# A minibinder at the helical face of a BRCT domain

The target was a BRCT domain of bovine PAX-interacting protein 1. Its site was a largely helical surface, with hydrophobic side chains bordered by acidic and other polar groups.

Target sequence: ESCQIFFGITACLSQVSPEDRSALWAMLTFHGGGCQLNLNRKCTHLVVPEPKGEKYECALRRASIKIVTPDWVLDCISEKTRKDEALYHP

Starting minibinder, 92 residues: RSLFSPGSRSVAILSLGGGGSTFLFVQVSDRASRRERAVARSRLREVLRRLDSIDRLLVVVRIDGPLTEIPFDRGDRARAKREIRRALRRLR

Computed backbone of the complex, before any changes:
Amino acid sequence: ESCQIFFGITACLSQVSPEDRSALWAMLTFHGGGCQLNLNRKCTHLVVPEPKGEKYECALRRASIKIVTPDWVLDCISEKTRKDEALYHP
Amino acid sequence: RSLFSPGSRSVAILSLGGGGSTFLFVQVSDRASRRERAVARSRLREVLRRLDSIDRLLVVVRIDGPLTEIPFDRGDRARAKREIRRALRRLR
């Protein structure tokens, strides 16, 4: 495999339309990551456009989960590197 | 509503190199200029020309509507060509 930008990452997607979810899922998995709809102990990241909702509140309470907007996914791919998640907090 | 920023045209042309992998993200609104559309068409034509040498492909396009994905993993090259040609027609 040529590029593994999201190696070791398991992202939970929240509050995204089915169409955008399909695109984000494809982007994450094409670049080496895992993706799922449930927020559980496997998750390393929550991808969420707005700072609200049950999954967001749950992720806030868990230090092991990084919270990012979908722009994080696009920018990581565009720049071919994993960007600092803190810059993408909703 | 789309999570991707609507702003000006965004064309993320990535050849990931090594192993023939290609990712292309194209977002063109109905307000895109003729020049912006031409750039998007040029990128899609380049992928189409190289498709026989591409082992893994993901093209994500949004042209005046919903997202379209054109995934390819060696076994469905004809379908990928058809979808890329369809996207080119929509960029007329």

The target's Ala23, Leu24, Ala26, Met27, Phe30, Pro70, Leu74 and Ile77 offered nonpolar surface, while its Glu19, Asp20 and His31 offered polar partners. The binder met this face with β-strands and loops. All structures and binding changes described here were computed rather than measured, and reflect how a predictive model rated each variant's interface. Each design was made from the running best, initially the starting sequence, and only improvements were carried forward.

## The acidic edge and the target's Phe30

The first replacement, L67R, changed a binder loop leucine that lay against the target's Glu19, Asp20 and Ala23 and made a backbone hydrogen bond to Glu19. Compared with the running best, this binder showed a predicted loss of affinity. The model could not place it reliably, leaving the new contacts unknown. Nearby acids might seem to invite arginine, but leucine's compact nonpolar shape may have mattered more.

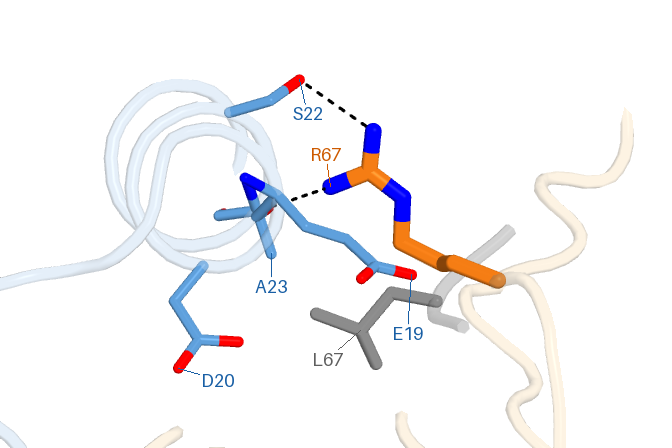
L67R is shown with the target's Glu19, Asp20, Ser22 and Ala23, with the old side chain gray, the new one orange and target residues blue. The close-ups each come from a single predicted structure, whose polar contacts are dashed; the discussion ignores those that don't recur across predictions.

R56W altered the binder's third strand, where arginine rested on the target's Phe30 and hydrogen-bonded to its backbone. The model indicated severely impaired binding. No dependable arrangement of the complex emerged. A rigid indole probably could not reproduce the way arginine combines a flexible packing surface with a hydrogen-bond donor at its tip.

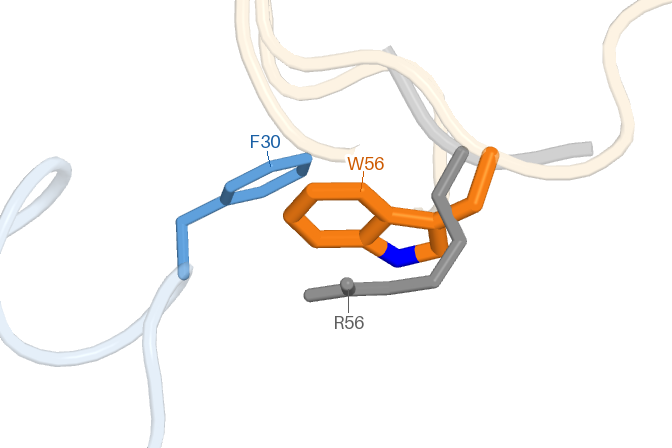
R56W is shown beside the target's Phe30, with the variant laid onto the earlier design's pose.

T22A shortened a second-strand threonine that only grazed the target's Phe30. This binder was expected to bind more avidly than the running best, and took its place. Alanine also grazed Phe30. Elsewhere, binder Phe4 gained contact with target Pro70, while binder Leu3 left Pro70 and Asp20. The local contacts did not explain the gain.

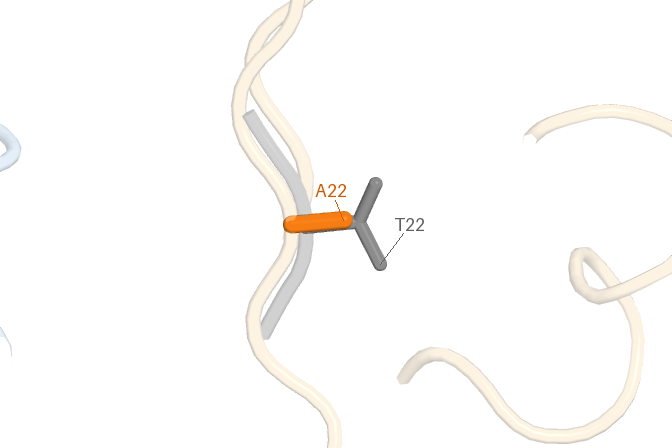
T22A is shown with no target residue close enough to be drawn.

## The flanks of the hydrophobic patch

The next design combined I13R and E69D. Binder Ile13, in the first strand, sat against the target's Leu74 and Ser78, while Glu69, in the fourth, brushed target Ala26. After these replacements, the modelled binder held on more loosely than the running best. Arg13 only skimmed Ser78, Asp69 hydrogen-bonded to target Ser22, and target Met27 exchanged binder Phe25 for Leu58. Lost isoleucine packing was a plausible cause, although the replacements were not tested separately.

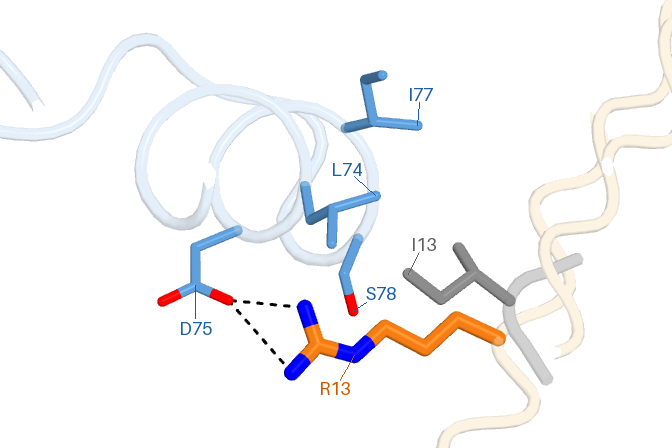
I13R is shown with the target's Leu74, Asp75, Ile77 and Ser78.

R62N replaced a third-strand arginine that formed a salt bridge with the target's Asp20. It made predicted binding weaker. Asn62 found no lasting partner, though binder Gly18 gained a backbone hydrogen bond to target Glu1. The short, neutral amide apparently lacked the reach and charge that suited the acidic edge.

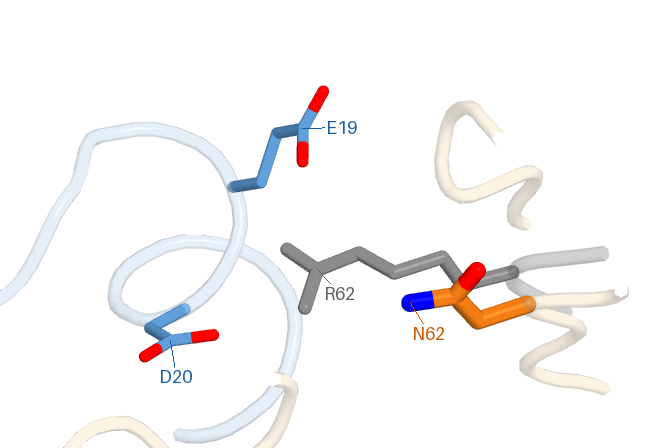
R62N is shown with the target's Glu19 and Asp20.

L3Y changed a leucine in the binder's N-terminal loop that now leaned on the target's Leu74. Relative to the running best, the design showed a computed loss of affinity. Tyrosine spread across the target's Pro70, Asp71 and Leu74, but binder Ile13 lost its contact with Leu74. The ring may have gained its footprint at the expense of more useful packing.

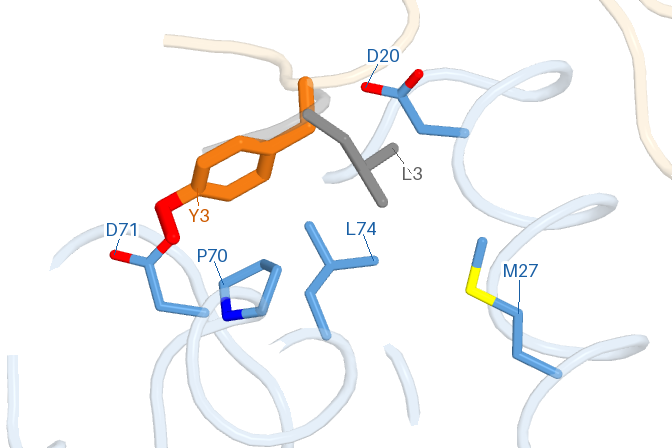
L3Y is shown with the target's Asp20, Met27, Pro70, Asp71 and Leu74.

S15A removed the hydroxyl from a first-strand serine at the fringe of the target's Ile77 and Lys80. The prediction was impaired binding. Alanine kept the same faint contacts, so they offered no explanation for the loss.

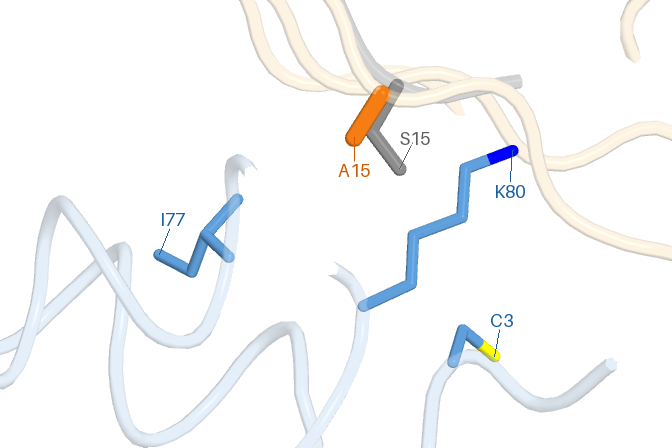
S15A is shown with the target's Cys3, Ile77 and Lys80.

F4H replaced a loop phenylalanine nestled against the target's Asp20, Leu24 and Pro70. The binder was expected to bind less avidly than the running best. It shifted on the target, leaving His4 in only light contact with Pro70 and Asp71. Binder Arg9 paired with target Asp75 and binder Ser15 engaged target His31, but the binder lost Ile13's packing on Leu74, Phe23's on Ile77 and Arg56's hydrogen bond to Phe30. Those losses may have outweighed the new polar contacts.

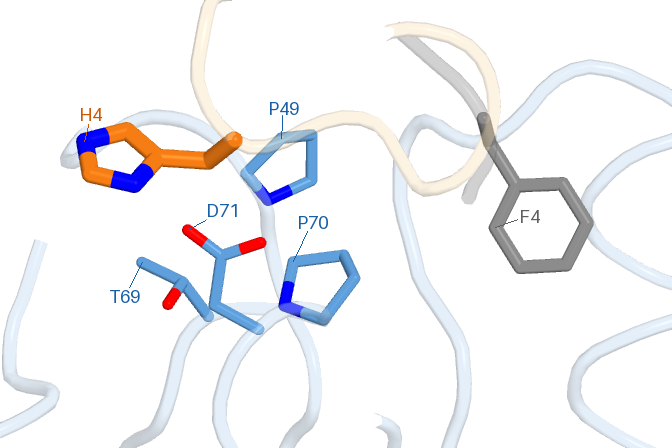
F4H is shown with the target's Pro49, Thr69, Pro70 and Asp71, with the old binder laid onto the new pose.

## The binder's second strand

A22W put tryptophan where the binder's alanine just reached the target's Phe30. Afterwards, the binder was predicted to hold on far more loosely than the running best. Its placement was too uncertain to assign contacts. Since alanine had also outperformed threonine, this position seemed to prefer little bulk, perhaps because of packing within the binder.

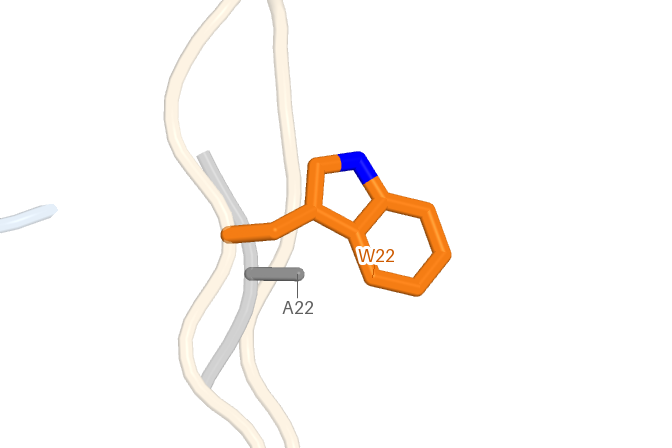
A22W is shown with no target residue near enough to appear.

F23S and F25L together replaced two aromatic residues of the second strand. Binder Phe23 had covered the target's Met27, Phe30, His31 and Ile77, and Phe25 had touched Met27 and Leu74. The pair made predicted binding stronger, and both were carried forward. Ser23 stayed against Phe30 and hydrogen-bonded to His31, while Leu25 met Met27 and Ile77. Binder Leu58 and Val60 also reached Met27, and binder Arg9 formed a salt bridge with target Asp75, although binder Leu3 left Leu74. Smaller side chains may have let the sheet settle against the helix, but this design alone could not divide the credit.

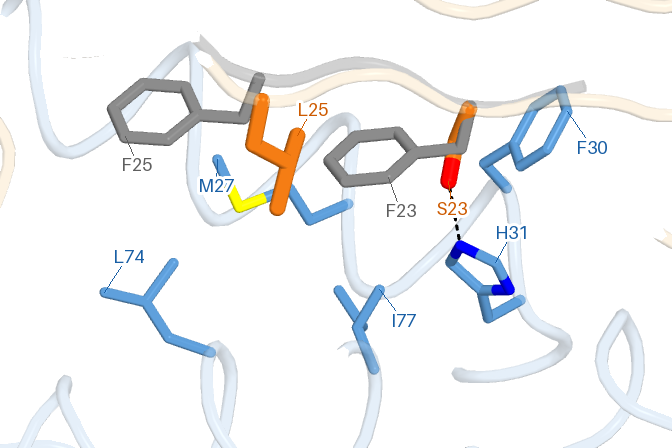
F23S and F25L are shown with the target's Met27, Phe30, His31, Leu74 and Ile77.

S23I and I54L changed the binder serine that engaged the target's Phe30 and His31, along with a loop isoleucine that had no regular target partner. Against the running best, this binder showed a large predicted loss of affinity. It had no trustworthy bound position. A branched side chain unable to hydrogen-bond at position 23 was the likelier cause, though I54L could not be excluded.

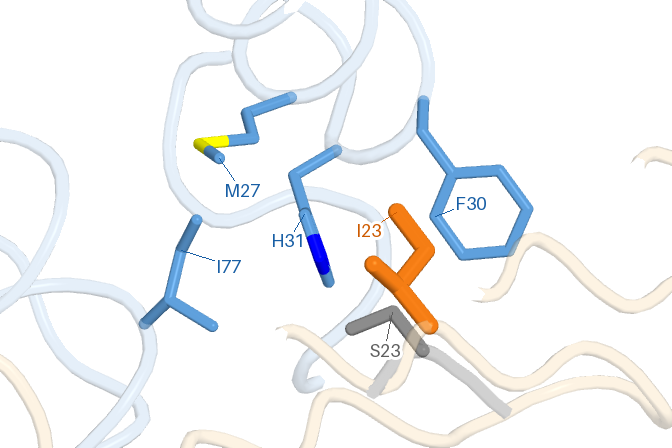
S23I is shown with the target's Met27, Phe30, His31 and Ile77, with the variant laid onto the earlier design's pose.

S23Y changed only that serine, the partner of the target's Phe30 and His31. The model returned greatly impaired binding. It could not settle on a complex. Tyrosine retains a hydroxyl but carries it far from the backbone on a bulky ring, which probably kept it from serving as serine had.

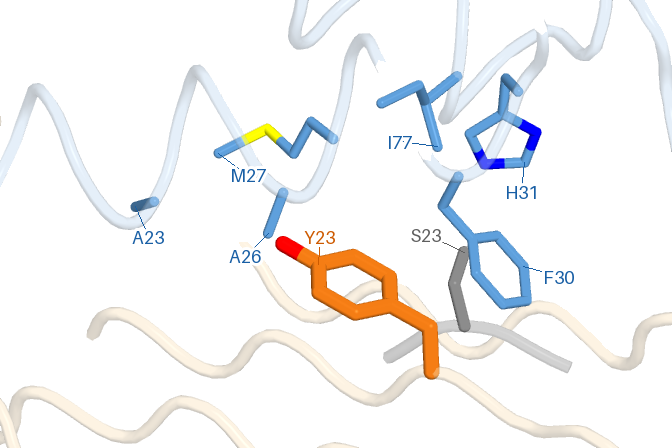
S23Y is shown with the target's Ala23, Ala26, Met27, Phe30, His31 and Ile77.

## Along the target helix from Glu19 to His31

L67P replaced the binder loop leucine that lay against the target's Glu19 and Ala23. This design was expected to bind less avidly than the running best. Proline touched only Glu19, binder Arg62 lost a salt bridge to that residue, and binder Phe4 left target Pro70. Proline's short reach and constrained backbone may have disturbed the loop. As with L67R, the result suggested that leucine's shape suited this edge.

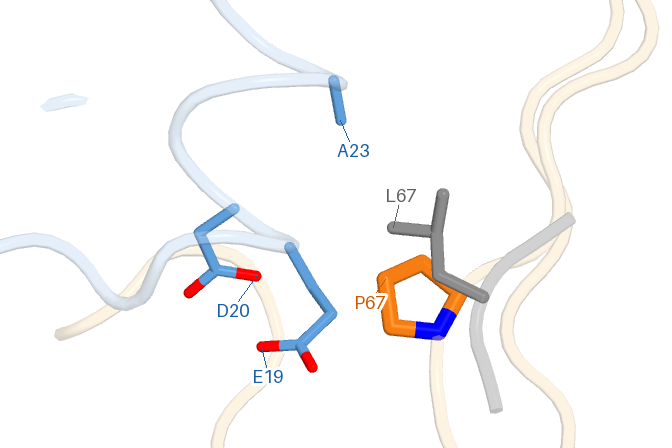
L67P is shown with the target's Glu19, Asp20 and Ala23.

S23F restored the original phenylalanine where the binder's serine touched target Phe30 and bonded to His31. The modelled binder then held on more loosely than the running best. The ring again covered the target's Met27, Phe30, His31 and Ile77, but the hydrogen bond disappeared, binder Leu25 lost Met27 and Ile77, and binder Arg9 lost target Asp75. This isolated a benefit of Ser23 when Leu25 was present. All the variants at position 23 were consistent with a preference for a small polar residue.

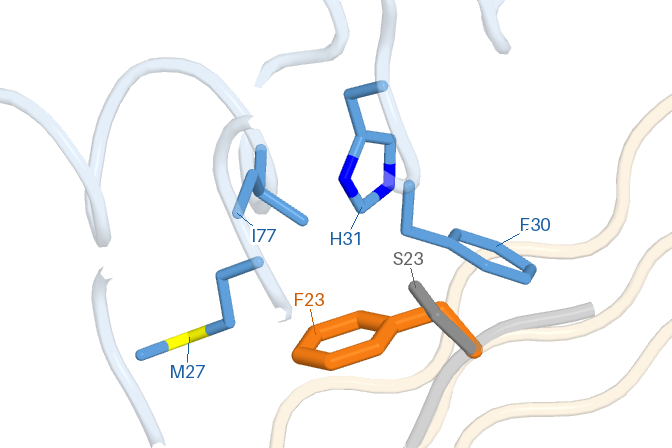
S23F is shown with the target's Met27, Phe30, His31 and Ile77.

L3F enlarged a binder loop leucine that by then only brushed the target's Asp20 and Ala23. It made no appreciable difference to predicted binding and was not kept. Binder Phe3 and Phe4 gained backbone hydrogen bonds to Asp20, while binder Leu67 lost Ala23. These changes may have offset each other.

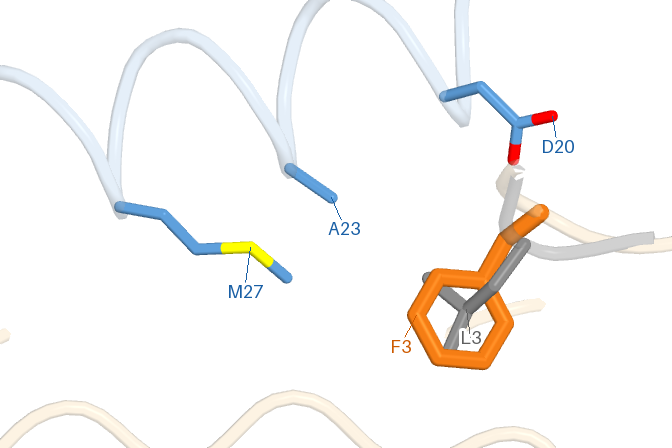
L3F is shown with the target's Asp20, Ala23 and Met27.

R56K and L57M changed neighbors in the third strand. Binder Arg56 lay on the target's Phe30 and bonded to its backbone, whereas Leu57 scarcely reached it. In comparison with the running best, the binder showed a computed loss of affinity. Lys56 kept the packing without the hydrogen bond, and Met57 remained marginal. Binder Val60 also lost target Met27, and binder Arg62 lost its salt bridge to Asp20. As with tryptophan, the absence of arginine's guanidinium group may have mattered, but L57M could have contributed.

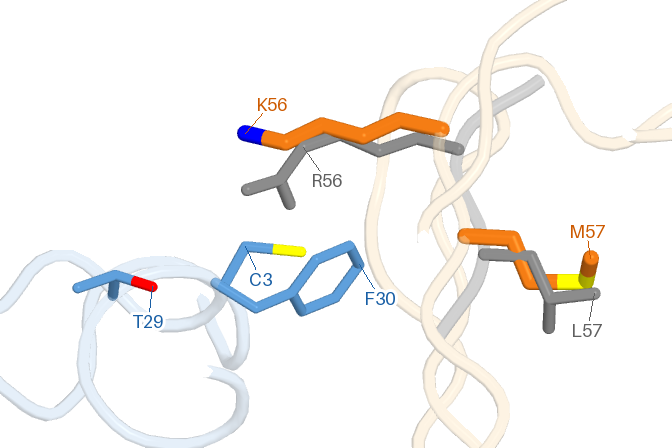
R56K and L57M are shown with the target's Cys3, Thr29 and Phe30.

## The binder's loops and first strand

F4N put a small amide in place of the loop phenylalanine, which now contacted the target's Leu24, Met27, Pro70 and Leu74. The model indicated improved binding, and this design became the running best. Asn4 had no persistent target contact, and the binder shifted. Its Leu3 settled against target Asp20 and Leu24, and its Leu16 made a backbone hydrogen bond to target Lys80. Meanwhile its Arg9 left Asp75, and its Leu25 left Met27 and Ile77. Because histidine had also moved the binder and fared worse, the benefit probably lay in this particular seating rather than simply in removing phenylalanine.

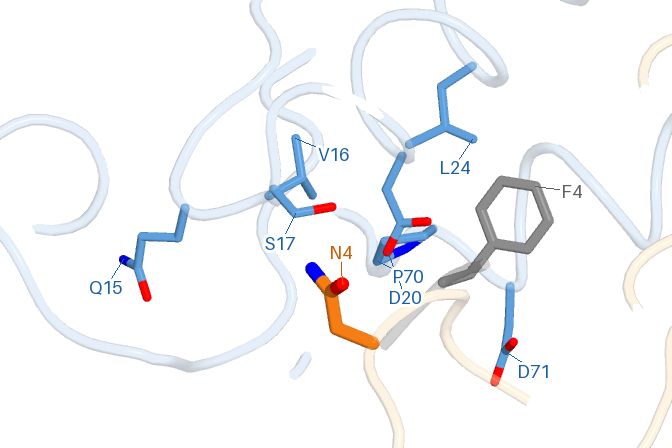
F4N is shown with the target's Gln15, Val16, Ser17, Asp20, Leu24, Pro70 and Asp71.

R31S replaced a binder loop arginine with no consistent target contact. The binder was expected to bind far less avidly than the running best. Serine found no steady partner either, yet the complex rearranged. Binder Arg9 paired with target Asp71 and Asp75, and binder Leu25 regained Met27, while the binder lost Leu16's bond to Lys80 and Ser23's contact with Met27. Arg31 may have supported the binder's own conformation, since direct contacts could not account for its importance.

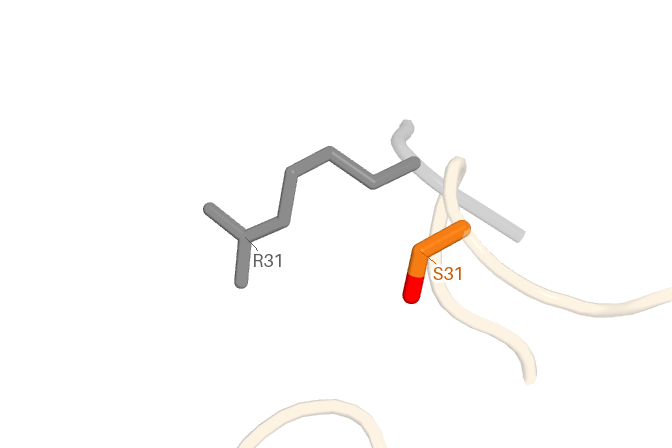
R31S is shown with no target residue within drawing distance.

G18S added a side chain to a first-strand glycine that lightly touched the target's Glu1 and Ser2. After this replacement, the binder was predicted to hold on about as tightly as the running best, which stayed unchanged. Ser18 hydrogen-bonded to the backbone of Glu1. A bond to a presumably mobile, solvated chain end may have been worth little.

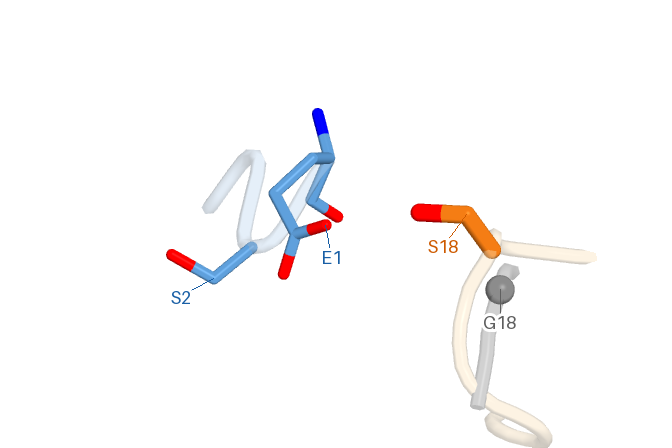
G18S is shown with the target's Glu1 and Ser2.

## The interface as a whole

The best design overall was the one produced by F4N, which also carried T22A, F23S and F25L. Its predicted binding was far better than that of the start, and its interface was modelled with confidence.

Final sequence: RSLNSPGSRSVAILSLGGGGSASLLVQVSDRASRRERAVARSRLREVLRRLDSIDRLLVVVRIDGPLTEIPFDRGDRARAKREIRRALRRLR

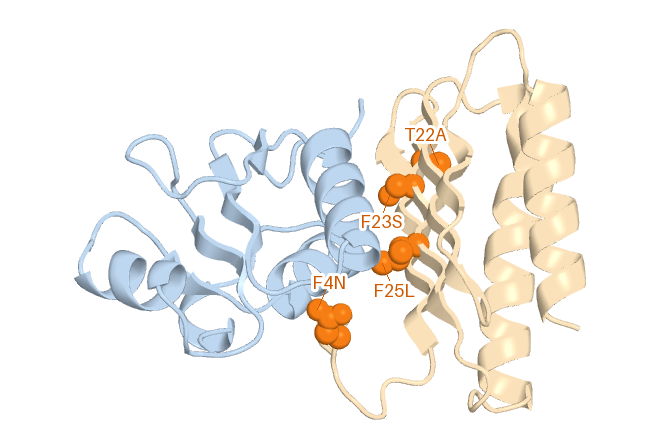
The whole final complex is shown with the target pale blue, the binder pale orange and the side chains that differ from the start as orange spheres.

The predictions favored aliphatic side chains over the target's nonpolar surface: binder Leu58 on Ala26, Met27 and Phe30, Val60 on Ala23, Ile13 on Leu74 and Leu3 on Leu24. Polar contacts from the binder secured both ends of the target helix. Arg62 formed salt bridges with Glu19 and Asp20, beside Leu67 with its packing and backbone bond to Glu19. At the other end, Arg56 engaged Phe30 and its backbone, and a small serine at position 23 bonded to His31. The backbone of binder Leu16 added a link to target Lys80.

The predictions also favored alanine at binder position 22, asparagine at 4, and retention of Ser15 and Arg31, despite little direct contact when each was examined. They argued against bulk at 22 or 23, tyrosine at 3, histidine at 4, arginine or proline at 67, and giving up the arginines at 56 and 62. On this surface, a side chain that covered more of the target was often less useful than one that appeared to leave its neighbors room to pack.